Designing a Minibinder for the Antitoxin HigA

This site poses a mixed chemical problem: a binder must cover nonpolar side chains while accommodating the many acidic groups among them. The target is HigA, an HTH-type transcriptional regulator and antitoxin from Betaproteobacteria, and the binder is an 89-residue helical miniprotein.

Target: MNLSDIASHWVALHETLGLGGPIRDEAHYAQLLEVVDQLMDDVPGLESGPMGALVDVLADRIREYEDRVHPWPAQPLAPHELLHELMVEHGLTQSQLPEVGAQSVVSAVLAGKRALNLRQVKALARRFGVSVEVFAG

Starting binder: MSRLRKLGKFIFREFKGQASRAYLIYKALSRPGGSTEEKVKEAAEVAKENLEEGEYRNILFIIERFANSKKSDEELLEEFREFLKRRRR

Predicted complex (target, then binder):
Amino acid sequence: MNLSDIASHWVALHETLGLGGPIRDEAHYAQLLEVVDQLMDDVPGLESGPMGALVDVLADRIREYEDRVHPWPAQPLAPHELLHELMVEHGLTQSQLPEVGAQSVVSAVLAGKRALNLRQVKALARRFGVSVEVFAG
Amino acid sequence: MSRLRKLGKFIFREFKGQASRAYLIYKALSRPGGSTEEKVKEAAEVAKENLEEGEYRNILFIIERFANSKKSDEELLEEFREFLKRRRR
Repeated sequence: MNLSDIASHWVALHETLGLGGPIRDEAHYAQLLEVVDQLMDDVPGLESGPMGALVDVLADRIREYEDRVHPWPAQPLAPHELLHELMVEHGLTQSQLPEVGAQSVVSAVLAGKRALNLRQVKALARRFGVSVEVFAG
Repeated sequence: MSRLRKLGKFIFREFKGQASRAYLIYKALSRPGGSTEEKVKEAAEVAKENLEEGEYRNILFIIERFANSKKSDEELLEEFREFLKRRRR
């Protein structure tokens, strides 16, 4: 084992990927995401080989950048948006959701003017075969 | 390539600003061995531990639908892309 070779390869890797310091900006970030994306396409068995270990190192640096630059609070999943998606998928009209109520109640829920209560959420989750967590808001 | 690895790559590509966390979900879905049910559960736990609540719920919806639907992978992934687009404007 030769320390000089190890140091040389490590420094070259940092210089090649632009990681001699923190990720600099959105362009550098996008470049590294593209590198990971290409590796996911081009390297069979990525997750269990040495190139997967490289991606783990890249992901750690990417995480540092994302935490610093993209720290926006998550928007809660809007249950009324999910309900609309499921109605479209199943071909349902606003009068076909007795779990929620009359058509006028459904309309108000879909417009975001009225919230679903826990009883309604449980019934919808059961009907559509999704976990209650998906509807919880 | 397994169906779940395909889903994992989709998640990585579509979750801008949280790609490092999406990669962890990809790893859970792409691991050799284990049942589809086990990988889905593991991926959901990774998402819960690493994502903000709104994105966690989006991921949970996508993973559960992909694992349980009879639609083609292509149809499902396009539906998910439109779902995410509407969710994020």

Nothing here is measured in a laboratory; all structures and outcomes are computed predictions. Each candidate is compared with the baseline, the best design so far, and its replacements carry forward only if it improves on that design. Replacements are always in the binder.

1. K9→N/E52→W/R86→H. Binder K9, in helix 1, lies against target M40 and pairs with D41. Loop residue E52 grazes target W72, and R86, in helix 5, pairs with target E85. Does this candidate deserve priority? Result: Not particularly; predicted binding is about unchanged. N9 hydrogen-bonds to target D41, W52 covers W72, P73 and A74, and H86 rests on E85. The added packing may offset the two lost salt bridges.

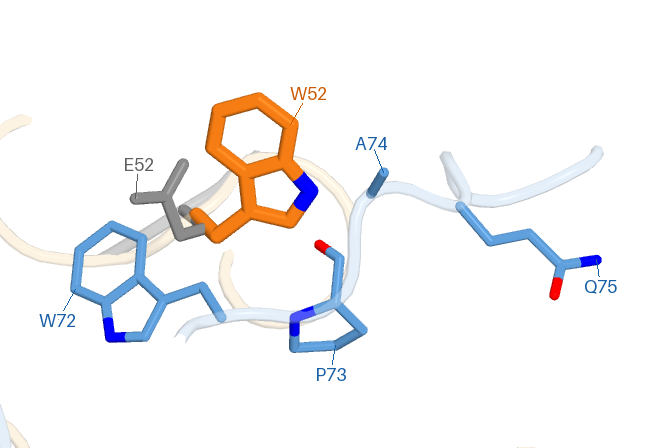
E52→W beside target W72, P73 and A74, with the old side chain gray, the new one orange and target residues blue. Throughout, dashed lines are the polar contacts of just the one model drawn; the description keeps to bonds found in a majority of the models.

2. F83→Y. Binder F83, in helix 5, rests against target E85. Is the predicted outcome better, worse or a tie? Result: A tie. Tyrosine keeps that contact, and its hydroxyl appears to add little.

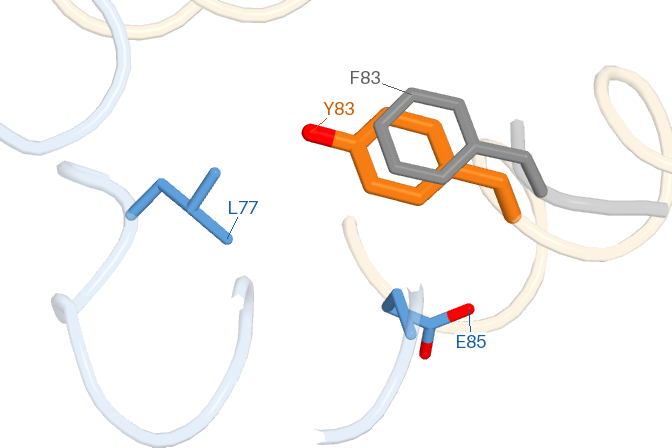
F83→Y with target L77 and E85.

3. S20→N. Binder S20, in helix 2, nestles against target I62 and R63 and hydrogen-bonds to E66 through both backbone and side chain. Is this candidate a poorer binder? Result: Yes, it is predicted to be poorer. Asparagine reaches the backbone of target A59 but loses the I62 contact and the side-chain bond to E66. Serine's short hydroxyl probably fits this spot better.

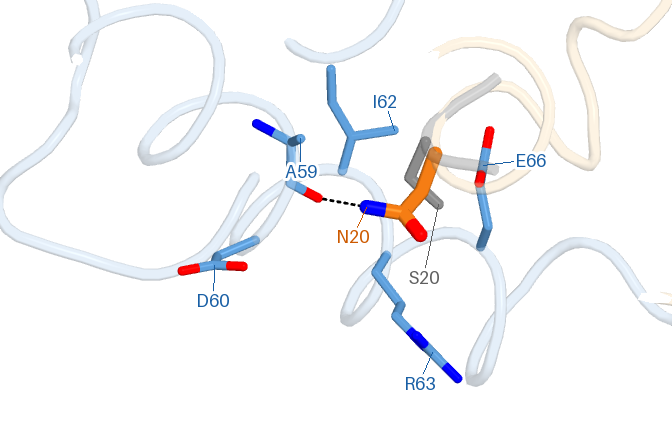
S20→N among target A59, I62, R63 and E66.

4. G54→F. Binder G54, in helix 4, only skims the target loop from A74 to L77. Is this one worth prioritizing? Result: Not especially; computed binding holds level. The ring settles on target A74 and Q75, so there is room for bulk but no evident reward.

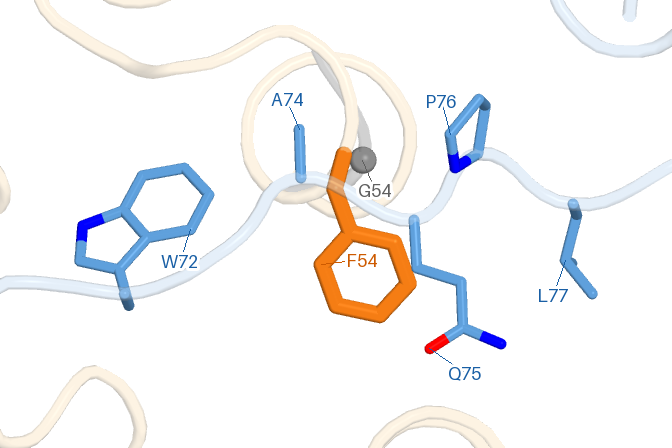
G54→F along target A74, Q75, P76 and L77.

5. K48→E/K71→E/R86→K. Binder K48, in helix 3, pairs with target E133, loop residue K71 brushes target E89, and R86 pairs with target E85. Better, worse or a tie? Result: A predicted tie. Neither new glutamate holds a steady contact, while K86 preserves the bridge to E85. The lost bridge to E133 seems dispensable in this combination.

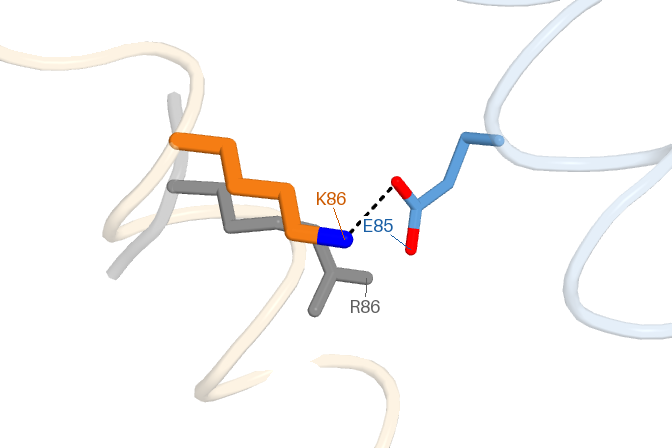
R86→K beside target E85.

6. E79→K. Binder E79, in helix 5, sits near target E89, another acid. Does this candidate bind more poorly? Result: No, it is predicted to bind better and becomes the baseline. K79 makes only glancing contact with target E89, and binder F83 gains contact with target L77. Relief of charge repulsion may contribute in this setting.

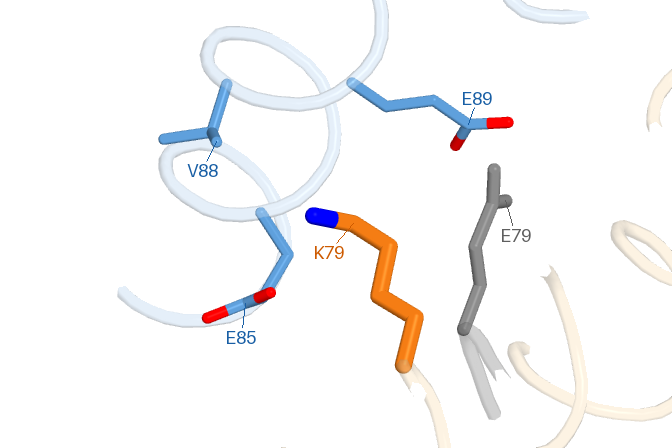
E79→K near target E85, V88 and E89.

7. Y26→I. Binder Y26, in helix 2, leans on target M40. Should this candidate be made first? Result: No; predicted binding falls sharply. Isoleucine still touches M40, but contacts shift elsewhere: binder R13 loses its bridge to target D41 and A19 leaves target L33, while binder K9 picks up target D37. The broad ring may position the neighboring helices in a way that a short, branched side chain cannot.

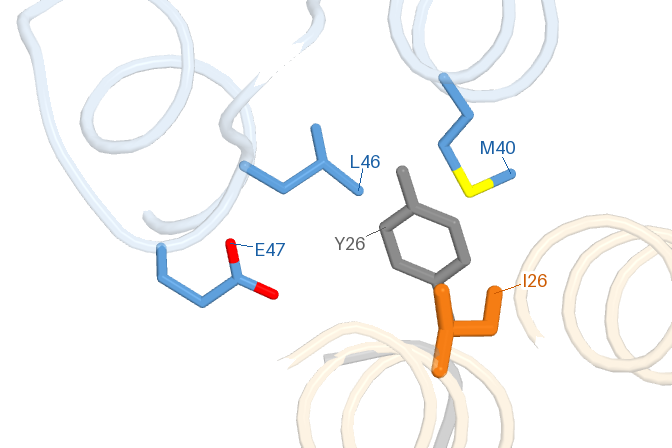
Y26→I with target M40, L46 and E47.

8. R13→L. Binder R13, in helix 1, lies along target D37 and forms salt bridges with D37 and D41. Does this rank as better, worse or a tie? Result: Worse, by prediction. Leucine still touches D37 but cannot pair with either acid. Binder K9 gains a bridge to D37, which apparently does not make up for the loss.

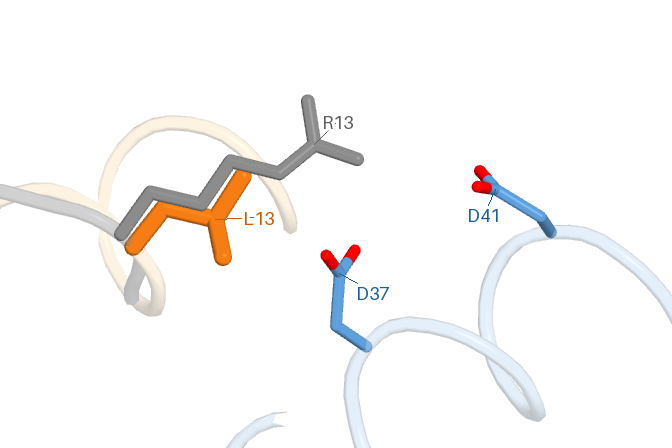
R13→L facing target D37 and D41.

9. L24→E/R57→F/R89→F. Binder L24, in helix 2, grazes target R63. R57, in helix 4, bonds to the backbone of target L77 and touches P79, L82 and V134, while terminal R89 has no stable partner. Is this a poorer binder than the baseline? Result: Yes, the model rates it poorer. F57 touches only target G137, the other new residues find no lasting contact, and binder K48 and Y56 lose contacts with target E133. Losing R57 is a plausible cause, though it is not tested alone.

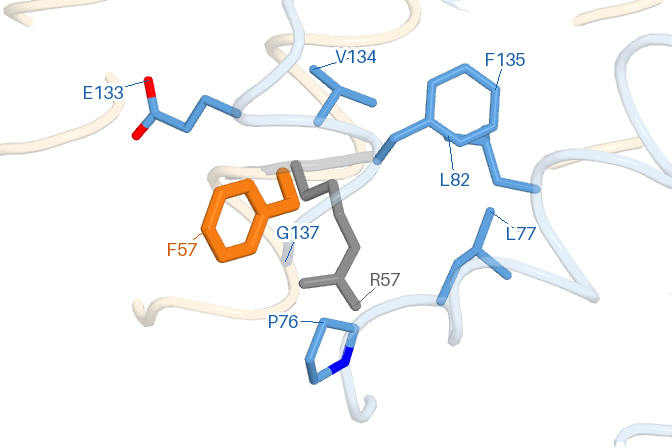
R57→F with target L77, L82, V134 and G137.

10. S30→L/E55→L/R87→L. Binder S30, in helix 2, brushes target E47. E55, in helix 4, grazes target P76, and R87, in helix 5, rests on that proline. Does this candidate merit priority? Result: Yes; predicted binding rises, and all three leucines join the baseline. L55 now lies against target W72, L87 stays on P76, and L30 remains marginal. Nonpolar side chains plausibly suit this tryptophan and proline surface, but no single replacement can take the credit.

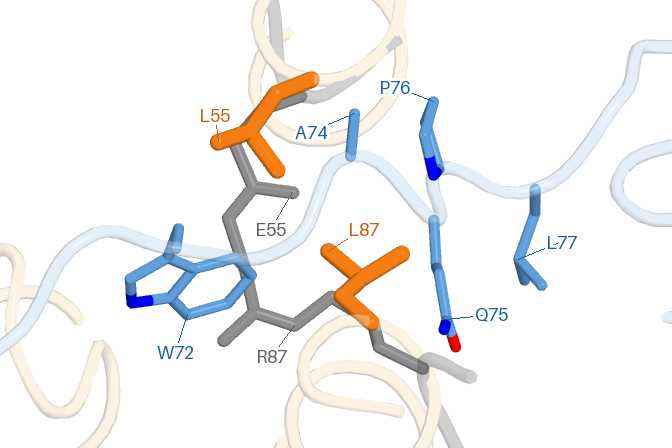
R87→L and E55→L along target W72, A74, P76 and L77.

11. K71→L. In the baseline, binder loop residue K71 rests against target E89. Which label fits: better, worse or tie? Result: Tie, as modelled. Leucine keeps the contact, suggesting that a positive charge is optional here.

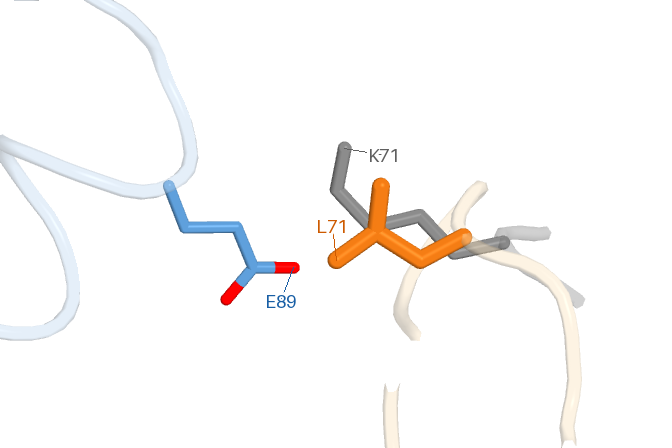
K71→L beside target E89.

12. N58→Q/L87→A/R89→E. Binder N58, in helix 4, touches target P76 and L77 and hydrogen-bonds to the L77 backbone. L87 also covers P76, and R89 skims target Q75. Is binding poorer with these replacements? Result: Yes, it is expected to be poorer. Q58 and A87 touch target L77, but the backbone bond and both P76 contacts vanish, and the new terminal glutamate has no steady partner. A looser hold on this loop is the likely cost, though the three effects cannot be separated.

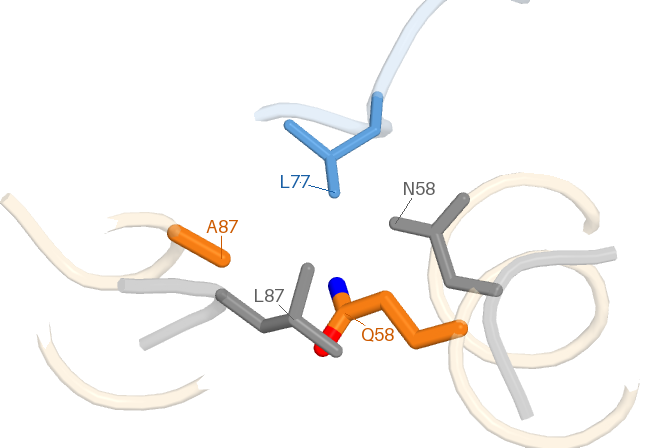
L87→A and N58→Q near target L77, with the old binder laid onto the new pose.

13. Q18→E. Binder Q18, in the loop before helix 2, lies against target W72. Should this candidate be prioritized? Result: Yes; computed binding improves, and E18 enters the baseline. The glutamate leaves W72 and only brushes target E66, while binder K16 takes up W72 and L55 gains target P76. These shifts may help, but the glutamate's own contacts do not explain the gain.

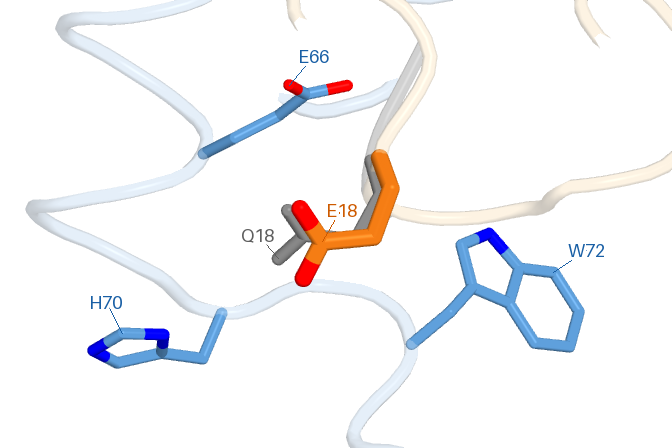
Q18→E with target E66, H70 and W72.

14. E64→K. Binder E64, in helix 4, touches target V130 and S131 and hydrogen-bonds to both the backbone and side chain of S131. Is the outcome better, worse or a tie? Result: Worse, in the prediction. Lysine keeps only the V130 contact. Its amine cannot accept hydrogen bonds, which probably explains the lost hold on S131.

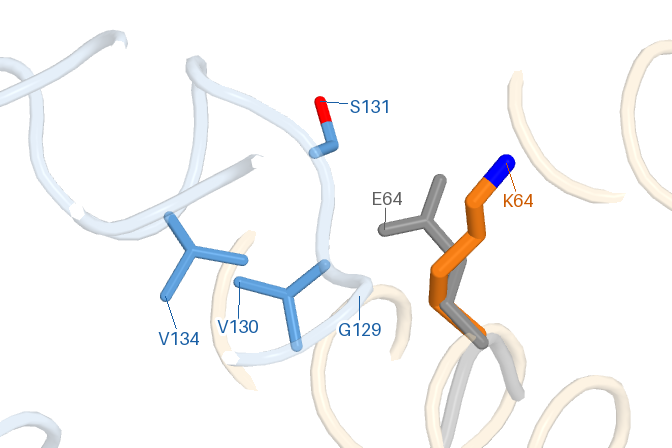
E64→K beside target V130 and S131.

15. L55→F/R57→N/R86→E. Binder L55 covers target P76. R57 now touches target E133 and bonds to the A136 backbone, while R86 touches target L77 and pairs with E85. Is this candidate poorer than the baseline? Result: Yes, predicted binding is weaker. F55 spreads over target W72, A74, Q75 and P76, but N57 holds only a bond to the E133 backbone, and the bridge to E85 disappears. Losing the two arginines may outweigh the wider aromatic contact.

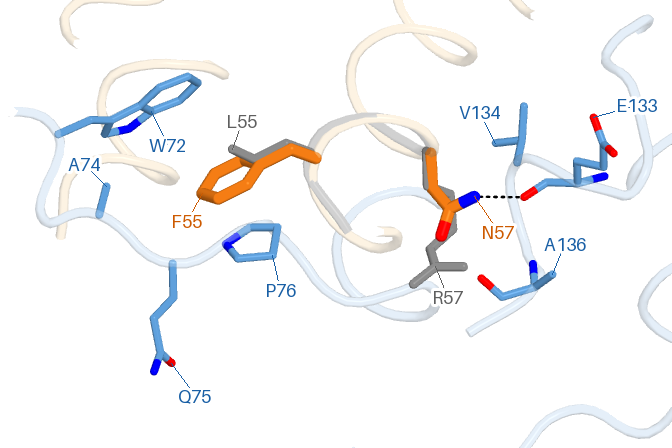
R57→N and L55→F with target W72, P76, E133 and A136.

16. K79→E. Binder K79 now has no stable target partner, and this replacement restores the starting residue. Is there reason to prioritize it? Result: None in particular; predicted binding stays about the same, so lysine remains. Glutamate again sits near target E89, this time without evident cost. Any repulsion there seems to depend on the rest of the design.

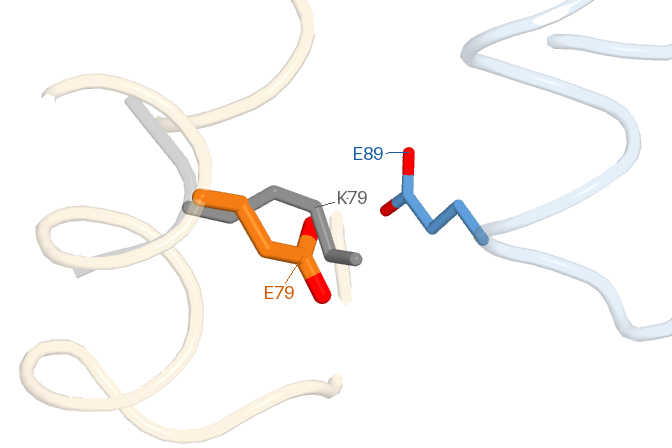
K79→E near target E89.

17. R65→I. Binder R65, in helix 4, lies on target L86 and pairs with target E89. Better, worse or a tie? Result: A computed tie. Isoleucine touches target L86 and V130, while binder K79 takes over the bridge to E89. Together these may compensate for the arginine.

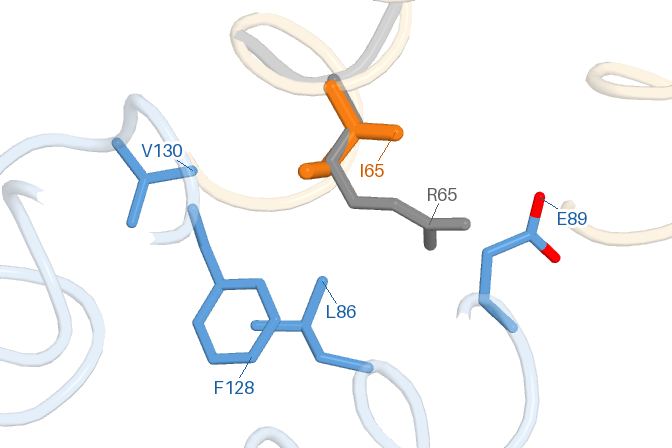
R65→I among target L86, E89 and V130.

18. E64→Q. Binder E64 still touches target V130 and S131 and makes both hydrogen bonds to S131. Does glutamine give a poorer binder? Result: No, it is predicted to be equivalent. Q64 keeps all these contacts. Taken with the lysine result, this suggests that hydrogen bonding matters here more than negative charge.

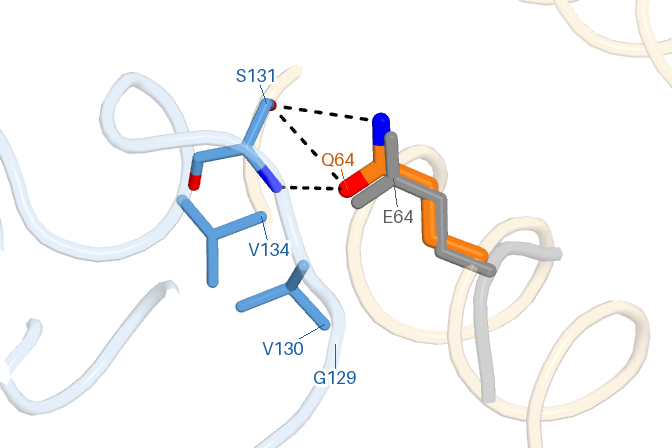
E64→Q beside target V130 and S131.

19. F12→Y. Binder F12, in helix 1, sits against target L33, V36, D37 and M40. Does this candidate warrant priority? Result: Not particularly; expected binding is about level. Tyrosine keeps all four contacts and adds a hydrogen bond to the L33 backbone, so the ring's packing probably does most of the work.

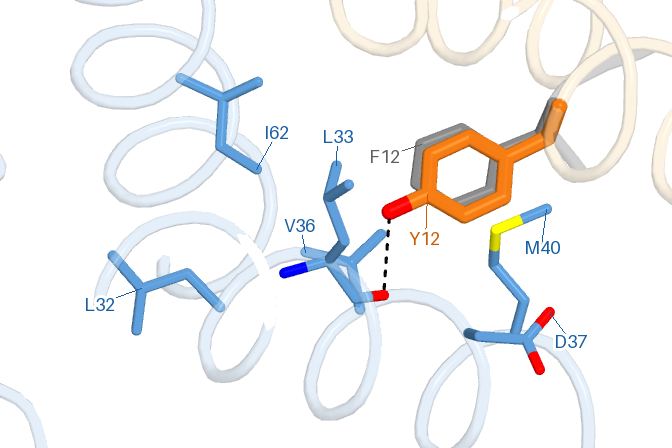
F12→Y against target L33, V36, D37 and M40.

The best design overall is candidate 13, which carries Q18→E/S30→L/E55→L/E79→K/R87→L. It ranks far above the starting binder, and its modelled interface is a confident one.

Final binder: MSRLRKLGKFIFREFKGEASRAYLIYKALLRPGGSTEEKVKEAAEVAKENLEEGLYRNILFIIERFANSKKSDEELLEKFREFLKRLRR

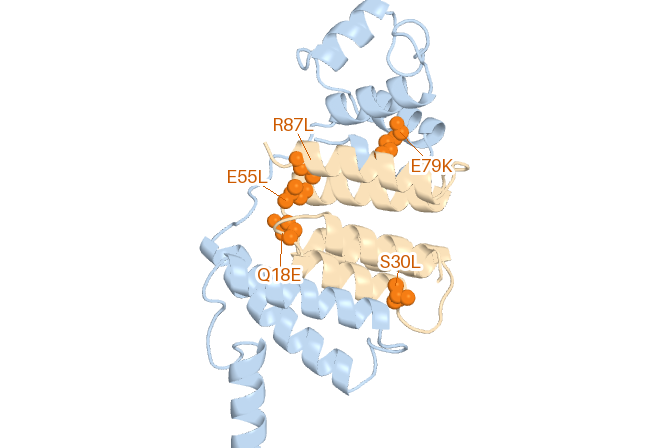
The whole final complex, with the target pale blue, the binder pale orange and side chains that differ from the start shown as orange spheres.

For this target, the predictions favor aromatic rings at binder positions 12 and 26 around target M40, arginine at 13 facing target D37 and D41, and a small serine at 20 bonded to target E66. Position 64 calls for a hydrogen-bond acceptor, glutamate or glutamine, toward target S131. With less certainty, because they come from combined replacements, the predictions also favor leucines at 55 and 87 over target P76, N58 at the target L77 backbone, and R57 reaching toward the target's C-terminal end. Glutamate at 18 is favored for unclear reasons, and lysine at 79 helps in only one of two settings.

The predictions argue most strongly against isoleucine at 26, and also against leucine at 13, asparagine at 20 and lysine at 64. Binder positions 54, 65, 71 and 83 tolerate the single replacements tried, but extra contact there brings no predicted gain.